Client: What is the starting design, and how does it sit on its target?

Consultant: It is an 82-residue helical minibinder against an MPN domain-containing protein from a Nitrososphaeria archaeon. Every structure here, and every gain, loss or tie, is a computational estimate rather than a measurement.

Client: These are the sequences.

Target: MTILFSRVDLNKIIEHCWAEYPYEACGILAGLIRGEEKTVTRIYSTRNTLRSATRYQVDPEEQVRVFEEIEESRLDLIGFYHSHPSFTAQPSGIDEKHAYYPEQSYVIISLMGGEAEVRSYVWRDRFLEEAVQVVE

Starting binder: DDDDDISEIINRFLQNPKGFKRLAKRFKDEEVEESRESKLRRYFKRKRRDGDGDDVEAAERRALRILRVLVRFQLKQLRKRR

Predicted starting complex, target first:
Amino acid sequence: MTILFSRVDLNKIIEHCWAEYPYEACGILAGLIRGEEKTVTRIYSTRNTLRSATRYQVDPEEQVRVFEEIEESRLDLIGFYHSHPSFTAQPSGIDEKHAYYPEQSYVIISLMGGEAEVRSYVWRDRFLEEAVQVVE
Amino acid sequence: DDDDDISEIINRFLQNPKGFKRLAKRFKDEEVEESRESKLRRYFKRKRRDGDGDDVEAAERRALRILRVLVRFQLKQLRKRR
């Protein structure tokens, strides 16, 4: 299981996460899925309706708009990202409750310690970690 | 705010992953969609009976539109195989 980002896209995600600090940032990832390899080709920074440092909720109207755009573009929904401003890049029980979409990637960006740490998980009856790779 | 209220309502009827997988394994996509929507409609029917008025009807239409799209994506992703 692997999720691939361009350097540019990963940097945009991290920059969004810092811009929302100390609150959780969130967003949606789209691209192409080939077997166990997911290539992110489009990033949607979304509003966190909770304005919380420990919880996130993607704006549901924005989520619908983004999902419809993904369909129109004939891309796959790859998954979601969100930040942990003060926690490790490990999914929590709260993150489990947000894992509504089977086979989706859940990318977590930890800002703990002042440097971004990026990990990704797939929900298959539990969170399973997947490799994050950067395509230069 | 109104967006916060609708998020909470949607999340009540957007089935958790384990429950959703069991439901989708036993039923056709259309039946799963109808099951989610029917529960949402019953929630709003109770809200109207309690005297919430015309604002409830508008909120129901908005919530149903959102729920339909989100459940469709849940099903789309579940039907992808590895």
């Amino acid at each position: 299981m692997t999720i691939l980002f361009s350097r540019v896209d990963l940097n945009k995600i991290i920059e969004h996460c810092w811009a929302e600090y100390p609150y959780e940032a969130c967003g949606i990832l789209a691209g192409l899925i080939r077997g166990e390899e997911k290539t992110v080709t489009r990033i949607y920074s979304t509003r966190n309706t909770l304005r919380s440092a420990t919880r996130y909720q993607v704006d549901p109207e924005e989520q619908v708009r983004v999902f419809e755009e993904i369909e129109e573009s004939r891309l796959d929904l790859i998954g979601f990202y969100h930040s942990h401003p003060s926690f490790t890049a490990q999914p929590s029980g709260i993150d489990e409750k947000h894992a509504y979409y089977p086979e989706q990637s859940y990318v977590i960006i930890s800002l703990m310690g002042g440097e971004a740490e990026v990990r990704s998980y797939v929900w298959r009856d539990r969170f399973l970690e997947e490799a994050v790779q950067v395509v230069e | 705010d109104d967006d916060d209220d609708i998020s909470e309502i949607i999340n009540r009827f957007l089935q958790n992953p384990k429950g959703f997988k069991r439901l989708a394994k036993r039923f056709k996509d259309e039946e799963v969609e109808e099951s989610r929507e029917s529960k949402l409609r019953r929630y709003f029917k109770r809200k109207r009976r309690d005297g919430d008025g015309d604002d409830v009807e508008a909120a129901e239409r908005r919530a149903l539109r959102i729920l339909r799209v989100l459940v469709r994506f849940q099903l789309k992703q579940l039907r992808k195989r590895r």

Consultant: The binder's fourth helix lays Ile66, Val69, Leu70 and Phe73 along a target helix bearing Pro60, Val64 and Phe67, with salt bridges at the edges. Binder Ser7 and Asn11, in the first helix, meet target Gln57, while binder Leu14 and Pro17 rest against the target loop around Tyr100. Each step edits the template, meaning the best binder so far.

Client: What does Asp3Glu + Pro17Ile do?

Consultant: It scores level with the starting design, which remains the template. The longer Glu3 forms a salt bridge with target Arg47. Ile17 keeps proline's packing on target Ala99, Tyr100 and Trp123 and adds Tyr101 and Pro102. It also makes a backbone hydrogen bond with Ala99, plausibly using the amide hydrogen that proline lacks. These extra contacts bring no net gain.

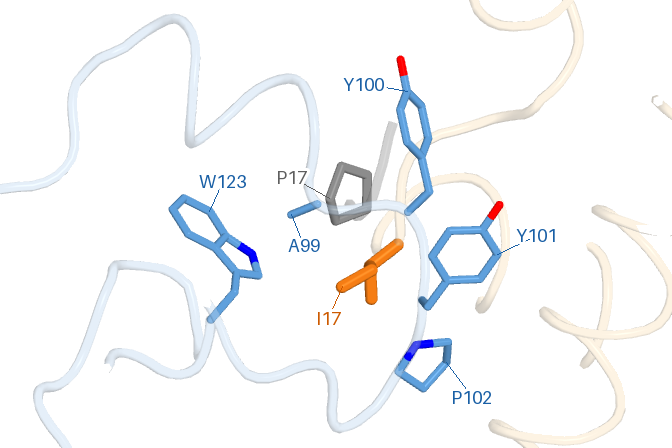
Pro17Ile beside target Ala99, Tyr100 and Trp123, with the old side chain gray, the new one orange and target residues blue. Here and below, any dashes link polar atoms that lie close in one sampled model; the text follows the consensus of the predictions, so the two can differ.

Client: And Ser7Ala + Gln15Leu?

Consultant: That comes out ahead in the prediction and becomes the template. Ala7 sits against target Gln57 and Pro60 as serine did, and Leu15, like glutamine, only grazes target Tyr100. Binder Phe20 now reaches target Pro102. Alanine may steady the first helix, but the contacts explain little, and neither edit can take the credit alone.

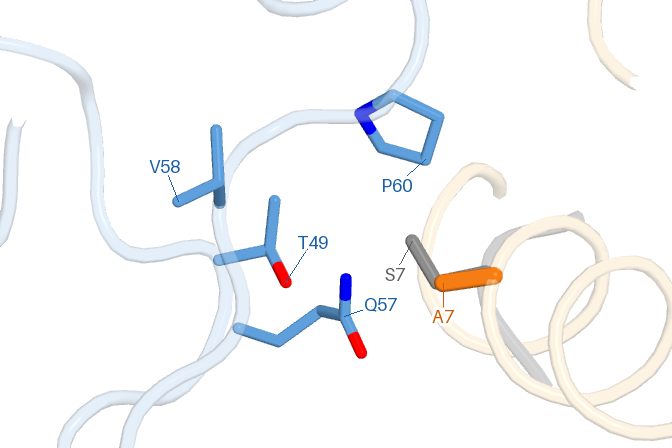
Ser7Ala with target Gln57 and Pro60.

Client: How does Gln74Arg fare?

Consultant: It scores below the template and is dropped. Gln74, in the fourth helix, hydrogen-bonds to the backbone of target Tyr100 and lies against Tyr101. Arginine also bonds to Tyr100 and touches both tyrosines, but binder Asn11 and Leu14 lose their packing on Tyr100, and Phe20 leaves target Pro102. In this template, the longer side chain may disturb its neighbours' fit.

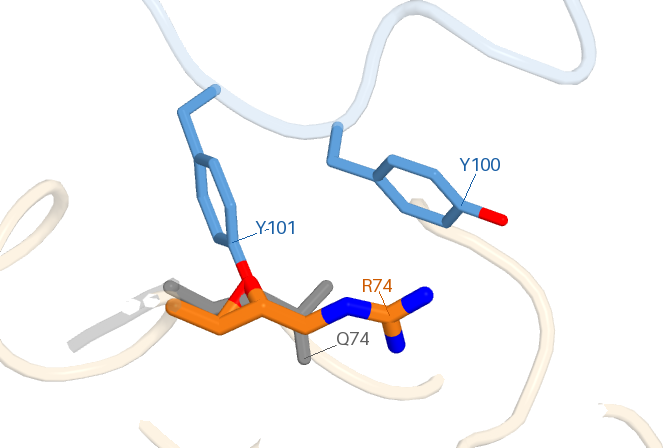
Gln74Arg with target Tyr100 and Tyr101.

Client: What about Leu14Tyr + Leu70Pro?

Consultant: The pair is predicted to be very harmful, so the template stands. Tyr14 loses the leucine's hold on target Tyr100. Pro70 keeps target Phe67 but gives up Gln63, and binder Ala7 and Asn11 lose their contacts with target Gln57. Proline tends to kink a helix, making it a suspect, though either edit could be responsible.

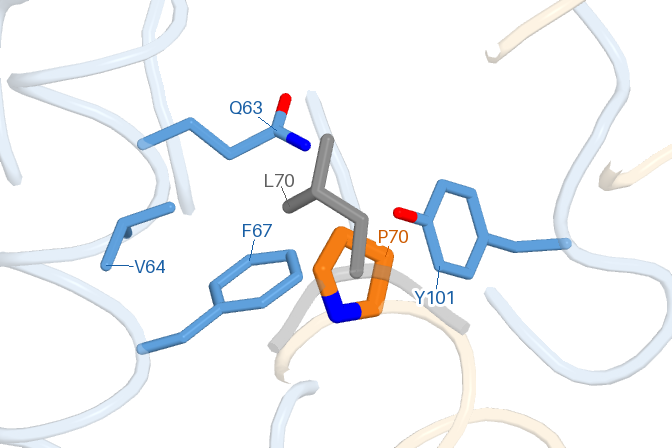
Leu70Pro with target Gln63, Val64 and Phe67.

Client: What happens with Asp4Gln?

Consultant: It is predicted to be harmless, without earning a place in the template. Asp4, near the start of the first helix, has no lasting target contact, whereas glutamine leans on target Leu50. That contact is probably too peripheral to matter.

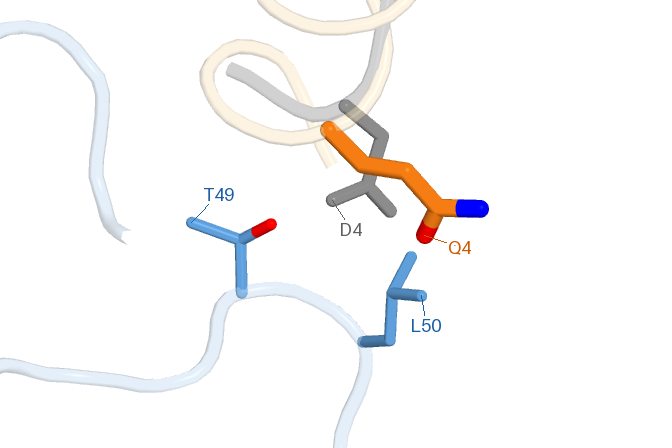
Asp4Gln with target Thr49 and Leu50.

Client: And Gln77Ser?

Consultant: This scores above the template and replaces it. Binder Gln77, late in the fourth helix, hydrogen-bonds to the backbone of target Leu77 and packs against target Pro102 and Gln104. Serine gives up that bond, keeps the packing and bonds to Gln104 instead. Binder Gln74 also gains packing on target Tyr100. A short polar side chain may let the helix settle more comfortably against this loop.

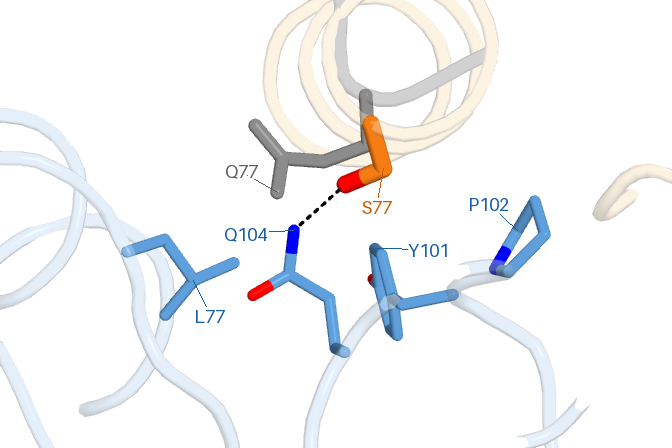
Gln77Ser with target Leu77, Pro102 and Gln104.

Client: What comes of Ile66Val?

Consultant: It falls far behind in the prediction and is discarded. Ile66, in the fourth helix, nestles against target Pro60, Glu61 and Val64. Valine, one carbon smaller, touches Val64 and Phe67 instead, and the binder shifts. Binder Ala7 and Asn11 lose target Gln57, and Leu14 loses target Tyr100. Isoleucine's extra reach appears to help position the whole binder.

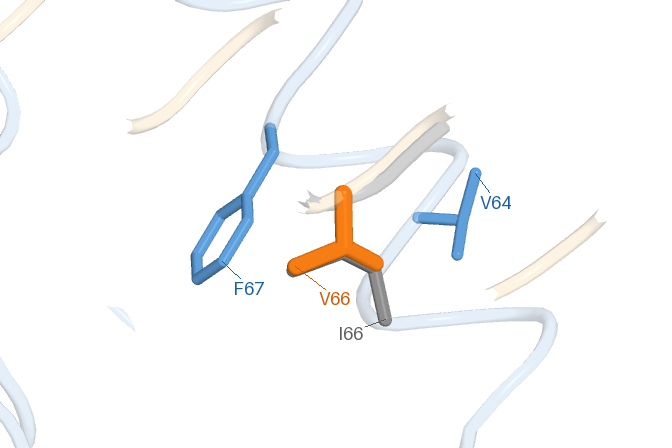
Ile66Val with target Val64 and Phe67, the old binder overlaid on the new pose.

Client: How about Arg62Ile + Phe73Trp?

Consultant: The pair scores far below the template, which is kept. The prediction finds no reliable placement for the binder, so there are no new contacts to read. Isoleucine cannot replace Arg62's salt bridge to target Glu61, and tryptophan may be too bulky where Phe73 fits among target Phe67, Glu71, Leu77 and Tyr101. Their separate effects are unknown.

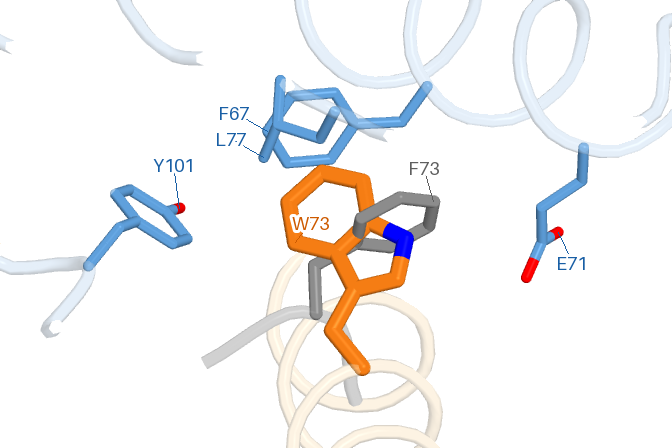
Phe73Trp with target Phe67, Glu71, Leu77 and Tyr101, the variant overlaid on the earlier design's pose.

Client: What does Gln74Arg do now that the template has Ser77?

Consultant: Here it comes out even in the prediction, and Gln74 stays. Arginine packs on target Tyr100 and Tyr101, trading the hydrogen bond to Tyr100's backbone for one to Tyr101. Binder Asn11 and Leu14 again lose their packing on Tyr100, but Leu15 gains a backbone hydrogen bond to it, which may compensate. An edit's effect can depend on its surroundings.

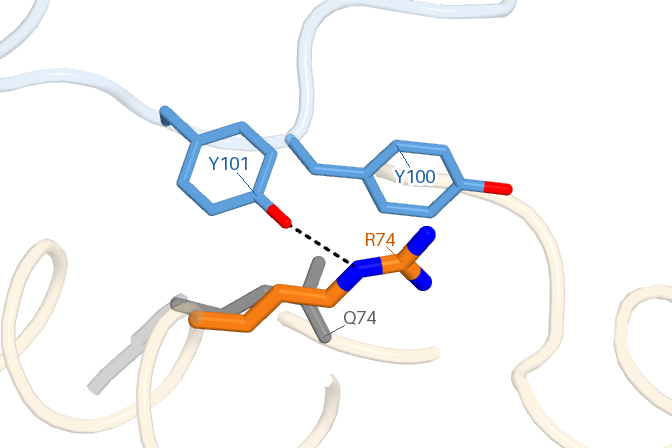
Gln74Arg with target Tyr100 and Tyr101.

Client: And Leu14Gln?

Consultant: That is predicted to be strongly harmful, and the template keeps its leucine. Glutamine in this binder loop makes no stable target contact, where leucine packed on target Tyr100, and binder Ser77 loses its packing on target Gln104. Since tyrosine also lost Tyr100, albeit alongside another edit, the position seems to suit a compact, nonpolar side chain.

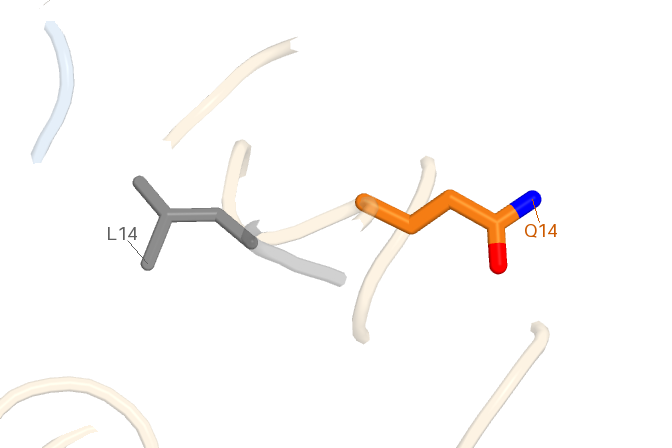
Leu14Gln, with the old binder overlaid on the new pose and no target residue near enough to draw.

Client: What about Leu14Gln + Ile66Val together?

Consultant: They score far below the template and are set aside. No trustworthy binding arrangement emerges. Each edit is costly alone, and together they presumably weaken both the hold on target Tyr100 and the fit against target Pro60, Glu61 and Val64.

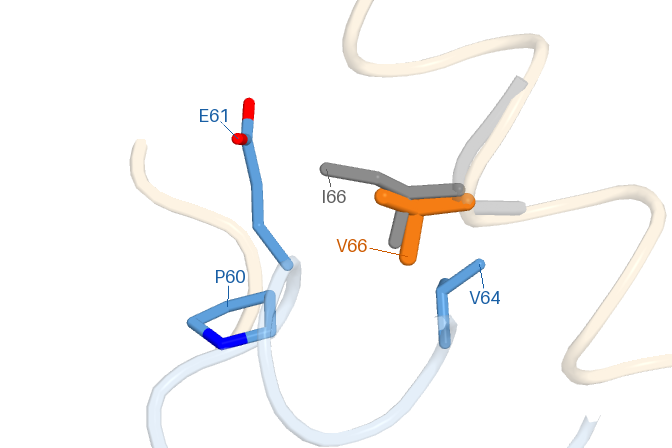
Ile66Val with target Pro60, Glu61 and Val64, the variant overlaid on the earlier design's pose.

Client: How does Phe20Val do?

Consultant: It scores about the same, leaving the template unchanged. Phe20, in the second helix, rests on target Pro102, a contact the smaller valine does not keep. Binder Gln74 also loses its packing on target Tyr100. Aromatic rings often pair well with proline, but this pairing looks dispensable.

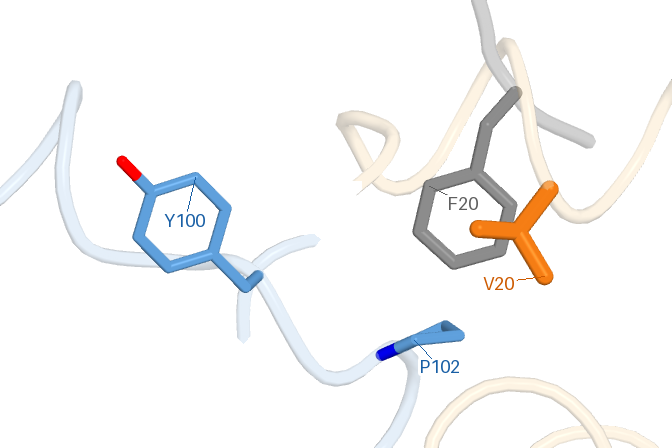
Phe20Val with target Tyr100 and Pro102.

Client: And Ile6Val + Glu57Ser?

Consultant: These come out far behind in the prediction and are not adopted. Neither original binder residue touches the target consistently; Val6 just brushes target Glu61, and Ser57 stays clear. Yet binder Ala7 loses target Gln57, Asn11 loses its hydrogen bond there, and Asp3 approaches the like-charged Glu61. The edits may alter how the binder's own helices fit together, but the contacts do not show which is responsible.

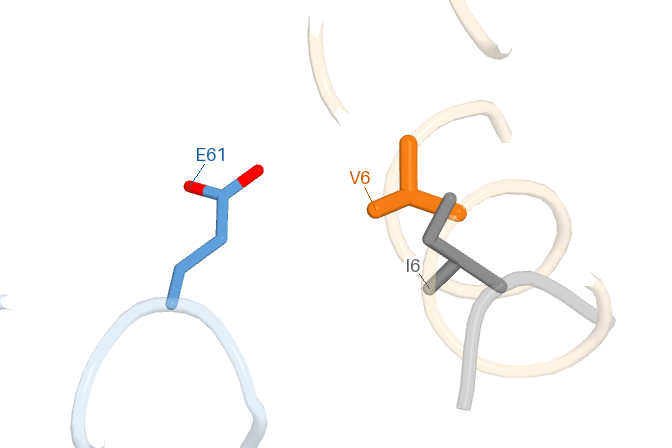
Ile6Val with target Glu61.

Client: What about Lys28Pro + Val32Ile?

Consultant: The prediction rates them harmless, and the template stays. Position 28 lies in a binder loop and position 32 in the third helix, both without regular target contact before or after. A loop generally accepts proline more readily than the middle of a helix does.

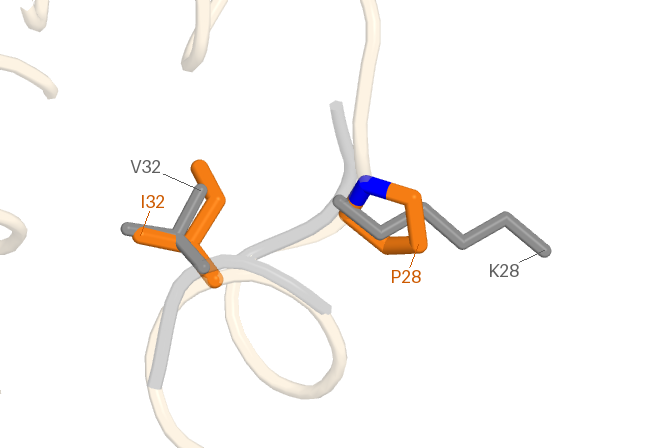
Lys28Pro + Val32Ile, with no target residue near enough to draw.

Client: What does Leu14Gln + Gln74Arg give?

Consultant: It scores far below the template and is not carried forward. Gln14 loses target Tyr100, while Arg74 only skims target Tyr100, Tyr101 and Pro102, without glutamine's backbone hydrogen bond. The binder moves, with Ala7 leaving target Pro60 and Pro17 leaving target Ala99. Given the single edits on this template, losing Leu14 is the likelier cause, and arginine does not rescue it.

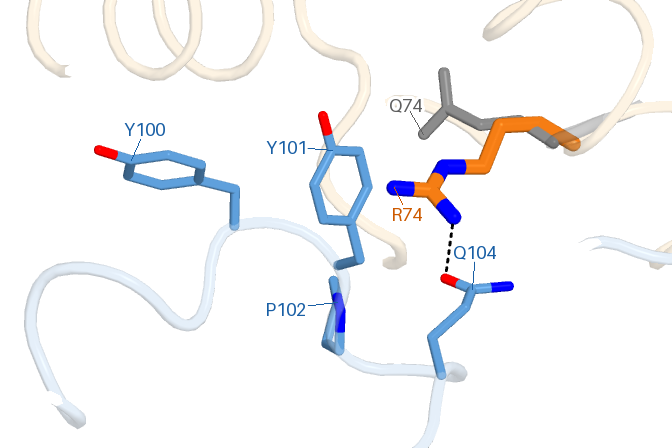
Gln74Arg with target Tyr100, Tyr101 and Pro102, the old binder overlaid on the new pose.

Client: And Asp3Ser + Ile10Met?

Consultant: That pair ties in the prediction, so neither first-helix edit is kept. Ser3 lightly touches target Asp59 and Pro60, and Met10, like isoleucine, has no persistent target contact. Binder Asn11 swaps packing on target Tyr100 for a hydrogen bond, Ile6 gains target Pro60, and Phe20 loses target Pro102. These exchanges apparently balance out.

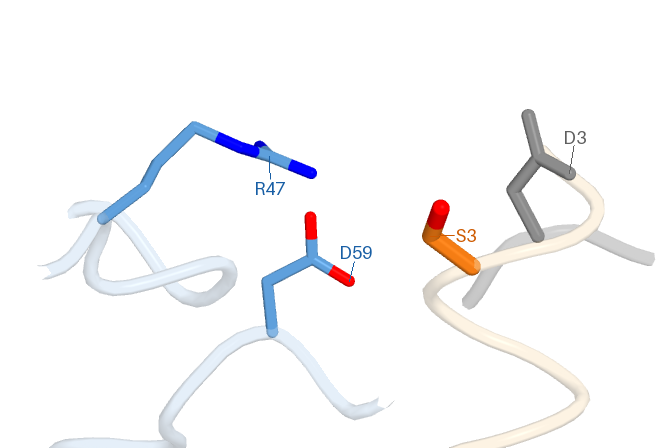
Asp3Ser with target Arg47 and Asp59.

Client: How does Arg81Gln fare?

Consultant: It scores on a par with the template, which keeps arginine. Arg81, at the end of the fourth helix, forms a salt bridge with target Glu103 but also sits against positively charged target Arg124. Glutamine simply packs on Glu103. Removing an attraction and a repulsion together may leave little net change.

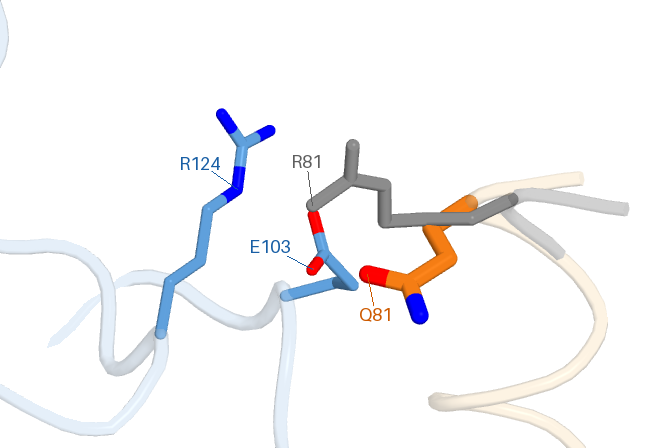
Arg81Gln with target Glu103 and Arg124.

Client: Which design is best overall?

Consultant: The one carrying Ser7Ala + Gln15Leu + Gln77Ser. It scores far above the starting design, and its interface is predicted with confidence.

Final binder: DDDDDIAEIINRFLLNPKGFKRLAKRFKDEEVEESRESKLRRYFKRKRRDGDGDDVEAAERRALRILRVLVRFQLKSLRKRR

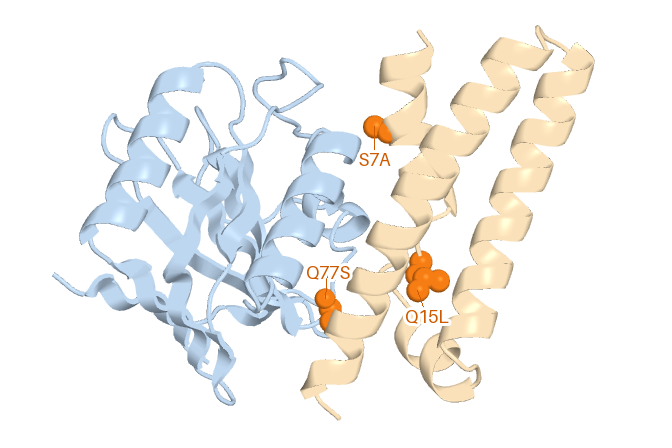
The final complex, with the target pale blue, the binder pale orange and the side chains that differ from the start as orange spheres.

Client: So what does this target want from a binder?

Consultant: The predictions favor a nonpolar helical face, with binder Ile66, Val69, Leu70 and Phe73 covering the target surface from Pro60 to Phe67 and on to Tyr101, plus a leucine at binder position 14 against target Tyr100. Ile66 and Leu14 have the clearest support, since a single edit at either is very costly.

Around that core, they favor a small polar serine at binder position 77 facing target Gln104, and Ala7 together with Leu15. Binder Gln74 suits the backbone of target Tyr100, and arginine there is at best neutral. Binder Asn11 bonds to target Gln57, a link missing in several poor variants. Binder Arg62, Arg72, Lys76 and Lys80 complement target Glu61, Glu71 and Asp76, though none is tested alone.

The predictions argue against shrinking Ile66 or making position 14 polar. Leu14Tyr + Leu70Pro, Arg62Ile + Phe73Trp and Ile6Val + Glu57Ser are also best avoided, with the blame within each pair unresolved. Binder positions 3, 4, 10, 17, 20, 28, 32 and 81 tolerate the edits tried, but extra contacts at the rim bring no predicted gain.